The target is a signal-transduction protein from Caldiarchaeum subterraneum.

Target sequence: MYYVGLLGVKVSEIMSRRVVTAKGDEKLSDIAEKMIQSKVSSVVVVSDGKVAGIVTEKDFVKFFALRVDYDSKISDYMTREVIVVREDASLNEAKNIMVSNNIRHLPVVDRNNNLVGMITVRDIVESVETLV

Starting nanobody, numbered sequentially along the chain: EVQLQESGGGLVQAGGSLRLSCAASGSTFSTKSMGWYRQAPGKQREVVAVIIPSGKAHYVDSVKGRFTISRDNAKNTVYLQMNSLKPEDTAVYYCNVFKFYGEGPGEWGKGTLVTVSS

Predicted starting complex, target first:
Amino acid sequence: MYYVGLLGVKVSEIMSRRVVTAKGDEKLSDIAEKMIQSKVSSVVVVSDGKVAGIVTEKDFVKFFALRVDYDSKISDYMTREVIVVREDASLNEAKNIMVSNNIRHLPVVDRNNNLVGMITVRDIVESVETLV
Amino acid sequence: EVQLQESGGGLVQAGGSLRLSCAASGSTFSTKSMGWYRQAPGKQREVVAVIIPSGKAHYVDSVKGRFTISRDNAKNTVYLQMNSLKPEDTAVYYCNVFKFYGEGPGEWGKGTLVTVSS
């Protein structure tokens, strides 16, 4: 029963539907403040409704260590090769994507590639622990 | 997959200069941030300089003002000009893609040895 439940779980069933977003011209300092106020560990950068990039709280450790100017535009530093997952994908598929690409945050898209959610390693771990 | 070939290392006296080169094949540097890293004996590999696609450069404090990272996108080549070298700069130097998001690169070249004598 528990293993069947895990295999049948879709990303859309556990993802966060409120995704914190930013535009490419926003400053790193404003994005950090947004992350604090929204209590999120990642922000998806959008352009014309589509995923253009992602930035995480761990990225800010690197920005700090490299003395990146806090007034810099996020578009200059964000990851542009954003790996996403479909909302109808299985939880196991999302896990495999994260492991294979060594990433912890996946923007979730619909069939038209519109941003519809966010799923994290923590979301997956918490769902597995619930099913045990 | 990016294949990387570092060159330009050698033995130099303290206060001297070296210029390292990193040629890439099988991929383009133009859209990627690139880094120079170093690994001293018994220590972990660490980034020392980063250049983003726009050409803006960033440095760790220990090399700032002495090292200059640059890129030539036409040749898919990244450079590290190292001036005022200190014995503490002795290490094997590597280049690779630098990612702000996620963990660092998984594959490394052979590197180029820089030895700075006192």
């Amino acid at each position: 029963m528990y293993y069947v439940g895990l295999l049948g779980v879709k990303v859309s069933e556990i993802m966060s539907r409120r995704v914190v977003t930013a535009k490419g011209d926003e400053k790193l300092s404003d994005i950090a403040e947004k992350m604090i106020q929204s209590k999120v560990s990642s922000v998806v950068v959008v352009s014309d409704g589509k995923v253009a990039g992602i930035v995480t709280e761990k990225d800010f450790v690197k920005f700090f260590a490299l003395r990146v100017d806090y007034d810099s535009k996020i578009s200059d530093y964000m990851t542009r090769e954003v790996i996403v997952v479909r909302e109808d994908a299985s939880l196991n598929e999302a896990k495999n994507i994260m492991v294979s690409n060594n990433i912890r945050h996946l923007p979730v898209v619909d069939r038209n590639n519109n941003l519809v959610g966010m799923i994290t390693v923590r979301d997956i771990v918490e769902s597995v622990e619930t099913l045990v | 997959e990016v294949q990387l070939q570092e060159s330009g290392g050698g033995l130099v006296q303290a206060g001297g200069s070296l210029r390292l080169s990193c040629a890439a094949s099988g991929s383009t540097f133009s859209t990627k941030s690139m880094g120079w890293y170093r690994q001293a004996p018994g220590k972990q590999r660490e980034v020392v300089a980063v250049i983003i696609p726009s050409g803006k450069a960033h440095y760790v404090d220990s090399v700032k003002g002495r090292f200059t990272i640059s890129r030539d996108n036409a040749k898919n080549t990244v450079y590290l000009q190292m001036n005022s070298l200190k014995p503490e700069d002795t290490a094997v130097y590597y280049c690779n893609v630098f990612k702000f998001y996620g963990e660092g690169p998984g594959e490394w070249g052979k590197g180029t040895l820089v030895t700075v004598s006192s």

All structures and binding effects here are computed predictions, not experimental findings.

The first mutation is G102->S in CDR3, where the glycine's backbone hydrogen-bonds to target K62. The model suggests that it leaves affinity higher than before, and this variant becomes the baseline. The serine gives up that bond and only grazes target K62, N101, N102 and I103, so the contacts do not explain the gain.

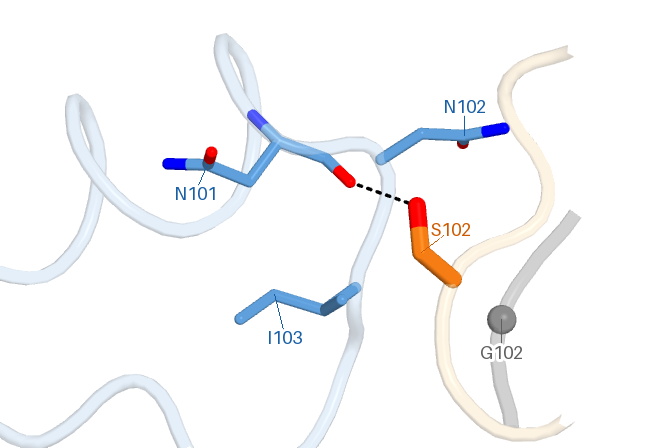
G102->S beside target N101, N102 and I103, with the old residue gray, the new one orange and the target's residues blue. Here and below, any dashes link polar atoms that lie close in one sampled model; only those that persist from model to model count as bonds in the text.

F98->R replaces a CDR3 ring that rests against target K62 and L66. The computed call is much worse, and F98 stays. No reliable pose emerges; presumably arginine is a poor partner for the leucine and brings a positive charge too near the lysine.

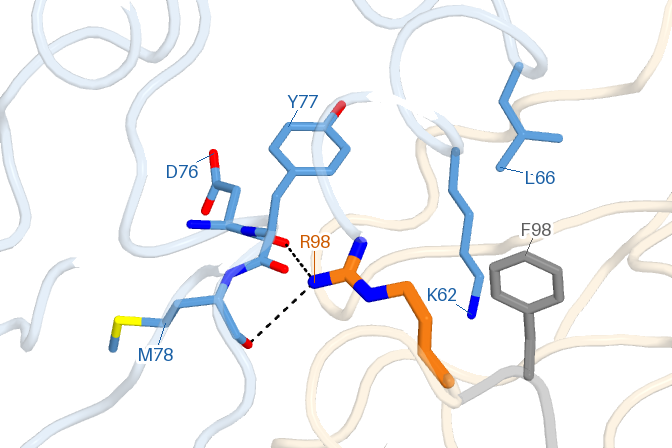
F98->R with target K62, L66 and Y77.

F100->V shrinks a CDR3 residue that leans on target K62 and F63 and bonds to K62 through its backbone. In sum, the prediction is a neutral change, so the baseline stands. Valine keeps target F63 and reaches D59, M78 and T79, while binder Y101 loses target T56. The gains and losses seem to cancel.

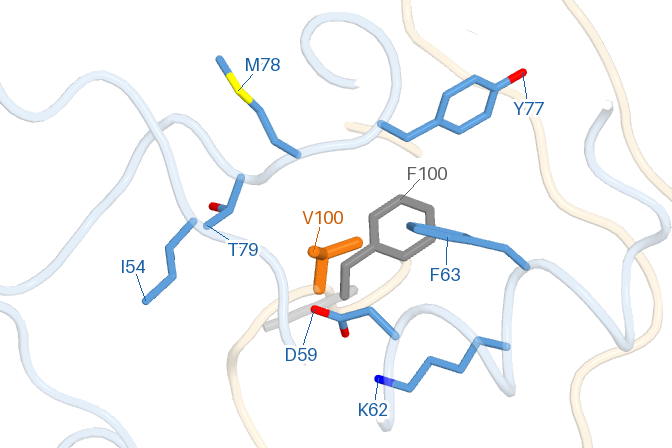
F100->V among target D59, K62, F63, M78 and T79.

The next variant combines I52->Y, F100->Q and Y101->F. I52, in CDR2, touches target D76 and Y77, and F100 touches K62 and F63. Y101 lies against target I54, T56, T79 and I103, with hydrogen bonds to T79 and the H105 backbone. Against the baseline, this is predicted to be a poorer binder, and it is dropped. Its placement is uncertain. Losing the hydroxyl at 101 or putting an amide beside target F63 could hurt, as could the bulk at 52.

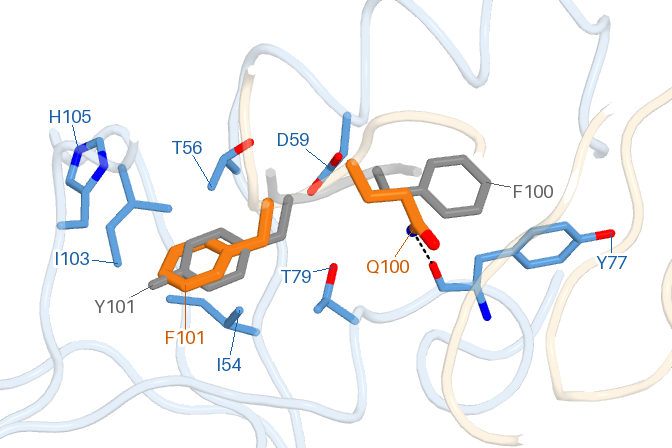
Y101->F and F100->Q with target I54, T56, T79, I103 and H105.

T28->R alters a CDR1 residue that just brushes target E81, while F100->Y adds a hydroxyl to the ring on target K62 and F63. Versus the baseline, this variant is modelled as much the weaker binder, and neither mutation is kept. With no trustworthy pose, an awkwardly buried hydroxyl is only a guess, and the arginine may share the blame.

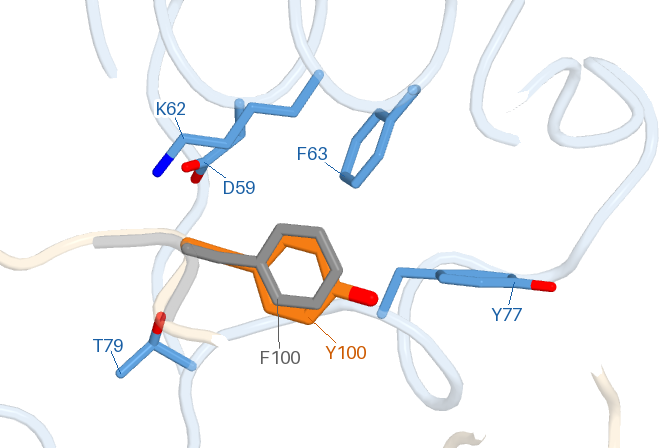
F100->Y near target D59, K62, F63 and Y77.

H58->I removes a CDR2 histidine that sits against target L66, V68 and Y77 and hydrogen-bonds to that tyrosine. Predicted affinity falls sharply, so H58 remains. The model cannot settle on a pose. Despite its greasy neighbours, this position may need a hydrogen-bonding side chain.

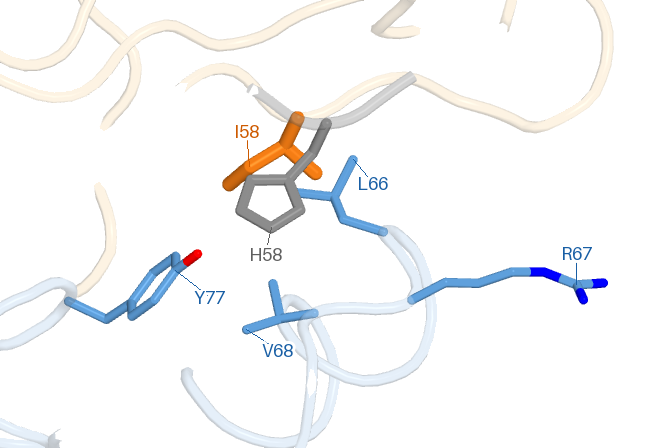
H58->I with target L66, R67, V68 and Y77.

F98->L, Y101->R and S102->F come together in CDR3. F98 contacts target K62 and L66, Y101 occupies the site around target I54, I103 and H105, and S102 skims the target's N101 to I103 loop. The model puts affinity far lower than before, and the baseline holds. There is no dependable pose to read, though a charge in the tyrosine's partly hydrophobic site is one plausible cause.

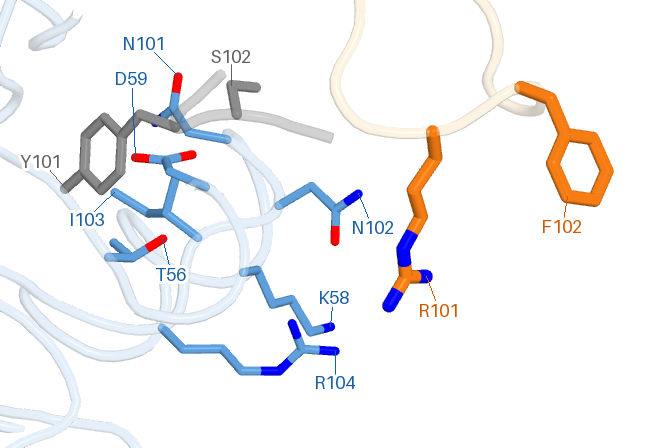
Y101->R and S102->F, laid onto the baseline pose, near target T56, K58, D59, N102 and I103.

Next come K32->D, F100->I and G104->R. K32, in CDR1, forms a salt bridge with target E81; F100 rests on target K62 and F63; and G104, in CDR3, hardly reaches target N102. The predicted verdict is better, and all three enter the baseline. D32 now pairs with target R80, and R104 hydrogen-bonds to target N101. I100 fits against target V55, D59, F63 and M78, with a backbone bond to T79. Binder T31 also gains a bond to target R80, and binder V47 meets L66. Both polar pairing and aliphatic packing may contribute, but their shares cannot be separated.

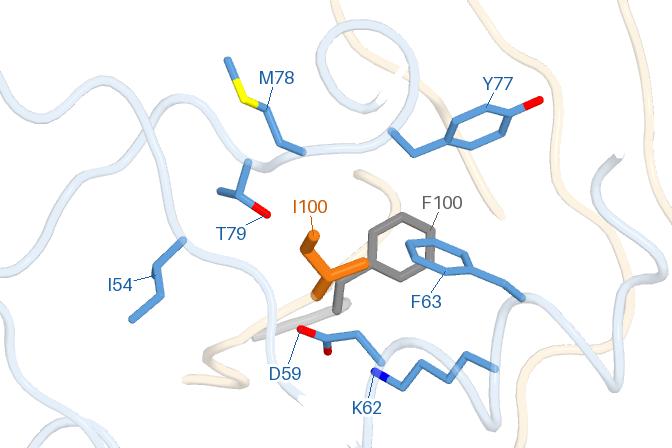
F100->I among target D59, K62, F63, M78 and T79.

I52->L, H58->L and S102->P change, respectively, the contact with target D76 and Y77, the contact with L66, V68 and Y77, and a hydrogen bond the serine now makes to the target's N101 backbone. The computed result is a large setback, and the variant is discarded. It has no convincing pose. Leucine at 58 cannot hydrogen-bond through its side chain, echoing the isoleucine, though proline could also distort CDR3.

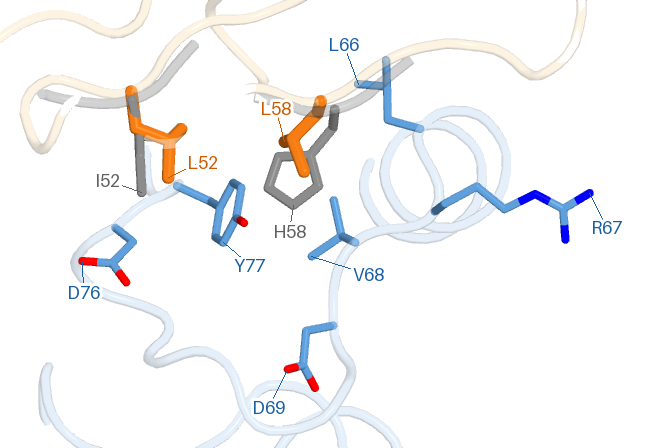
H58->L and I52->L with target L66, V68, D76 and Y77.

D32->R reverses the charge paired with target R80, and I100->V trims the side chain lying on target V55, D59, F63 and M78. Against the baseline, the pair is predicted to give a poorer binder and is not kept. R32 bridges to target E81 but presses against the like-charged R80, whose bond to binder T31 disappears. V100 touches only target D59 and K62, and binder E103 loses its salt bridge to K62. Repulsion and thinner packing are both reasonable suspects.

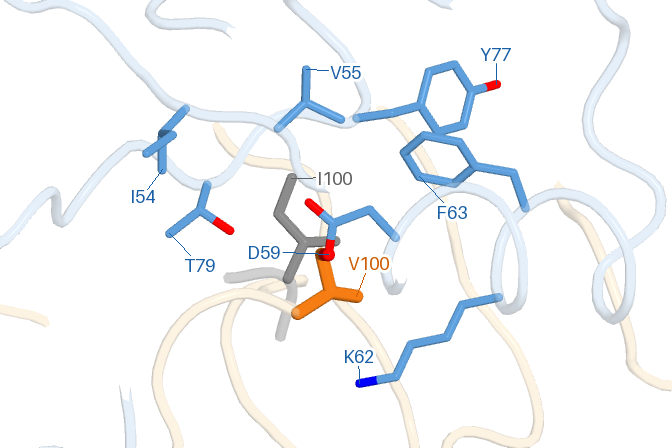
I100->V with target V55, D59, K62, F63 and T79.

K99->R and P105->L both fall in CDR3, where K99 bonds to target K62 through its backbone and P105 has no lasting contact. The variant is expected to bind about as well as the baseline, which is retained. R99 keeps the bond and adds contact with target T79, while L105 still finds no steady partner. A backbone interaction plausibly tolerates such a conservative swap.

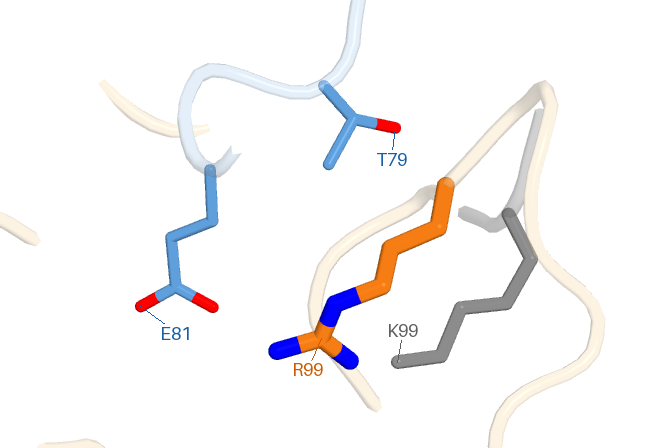
K99->R beside target T79 and E81.

Y59->F, I100->F and Y101->H follow. Y59, in CDR2, lightly touches target A65 and L66; I100 sits on the patch around target F63 and M78; and Y101 contacts target I54, I103 and H105, bonding to D59 and the H105 backbone. Computed affinity decreases greatly, so the baseline is unchanged. F59 stays marginal, F100 shifts toward target L66 and Y77, and H101 touches target I54, T56, D59 and T79 without either bond. The loss of the tyrosine's hold on target I103 and H105 may matter, although it is not tested alone.

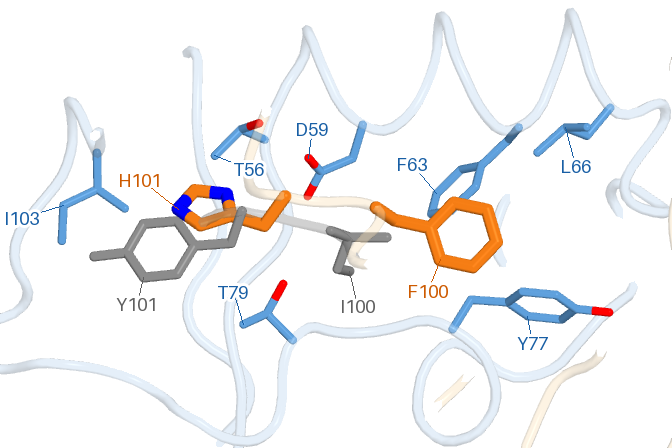
Y101->H and I100->F with target D59, F63, L66, Y77 and I103.

I52->V takes one carbon from the side chain resting on target D76 and Y77. The model suggests that this leaves affinity much lower, and I52 stays. Valine holds on to target Y77 but not D76, and binder T31 loses its bond to target R80. Isoleucine's reach appears important, though the penalty is larger than these changes readily explain.

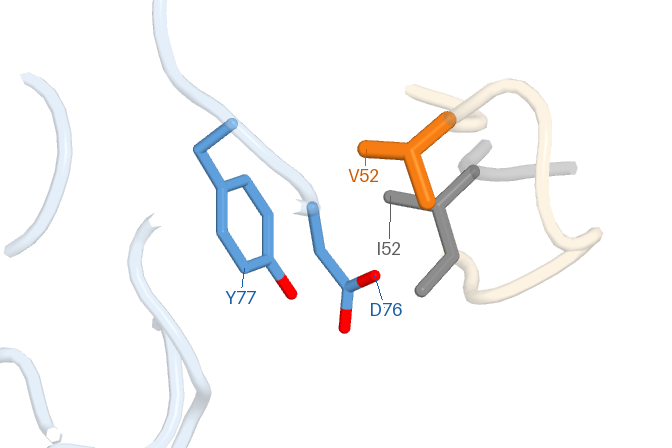
I52->V against target D76 and Y77.

S33->A and H58->N change a CDR1 serine bonded to the target's D76 backbone and the histidine on target L66, V68 and Y77. The model's call is better, and both join the baseline. A33 only grazes target D76 and Y77. N58 still touches target L66 and V68 and trades the Y77 bond for bonds to the L66 and R67 backbone. Binder V50 picks up target Y77, while I100 loses V55 and its T79 bond. An amide suited to exposed backbone would fit the poor results with aliphatic residues at 58, but alanine may contribute too.

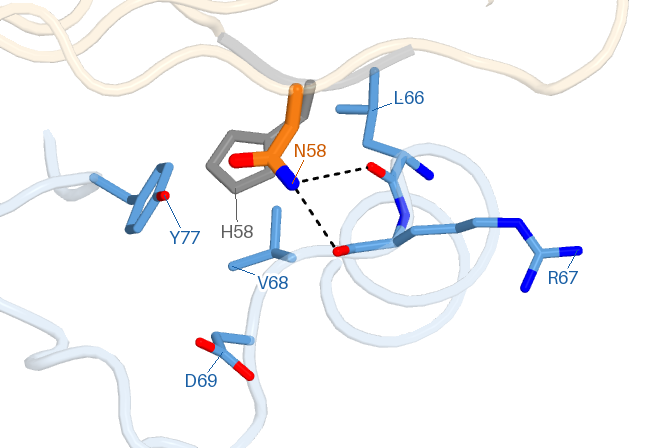
H58->N with target L66, R67, V68 and Y77.

S102->I replaces the serine bonded to the target's N101 backbone. The predicted outcome is an improvement, and the mutation is kept. I102 lies against target E81 and I83, while binder R104 shifts its packing from I83 to N101 and binder Y101 loses a bond to the I83 backbone. The added nonpolar contact probably outweighs the lost hydrogen bonds.

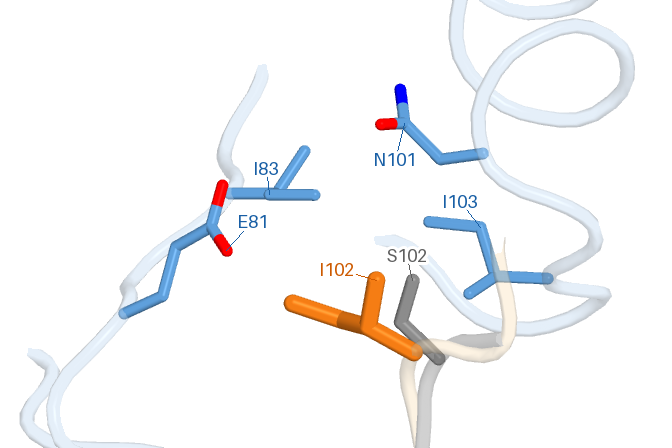
S102->I with target E81, I83, N101 and I103.

That variant is the best overall, carrying K32->D, S33->A, H58->N, F100->I, G102->I and G104->R. It has a confidently modelled interface and is predicted to bind far better than the start.

Final sequence: EVQLQESGGGLVQAGGSLRLSCAASGSTFSTDAMGWYRQAPGKQREVVAVIIPSGKANYVDSVKGRFTISRDNAKNTVYLQMNSLKPEDTAVYYCNVFKIYIERPGEWGKGTLVTVSS

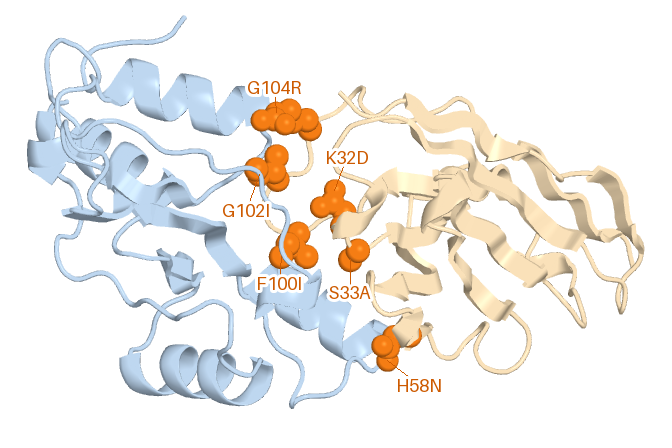
The final complex, with the target pale blue, the binder pale orange and the mutated side chains as orange spheres.

The predictions favor a binder that grips this target mainly through CDR3 and CDR2. In CDR3, that means phenylalanine at 98 against target F63, L66 and Y77, a hydrophobic residue such as isoleucine at 100 against F63 and M78, tyrosine at 101 reaching the H105 backbone, and isoleucine at 102 against E81 and I83. In CDR2, they favor isoleucine at 52 on target D76 and Y77, and a hydrogen-bonding residue such as asparagine at 58. Around this core, binder D61, E103 and R104 pair with target R67, K62 and E81.

The changes to avoid are arginine at 98, valine at 52 and isoleucine at 58, each predicted to be very costly alone. Polar residues at 100, replacements for Y101 and arginine at 32 also look unfavorable, though that evidence comes only from combined mutations.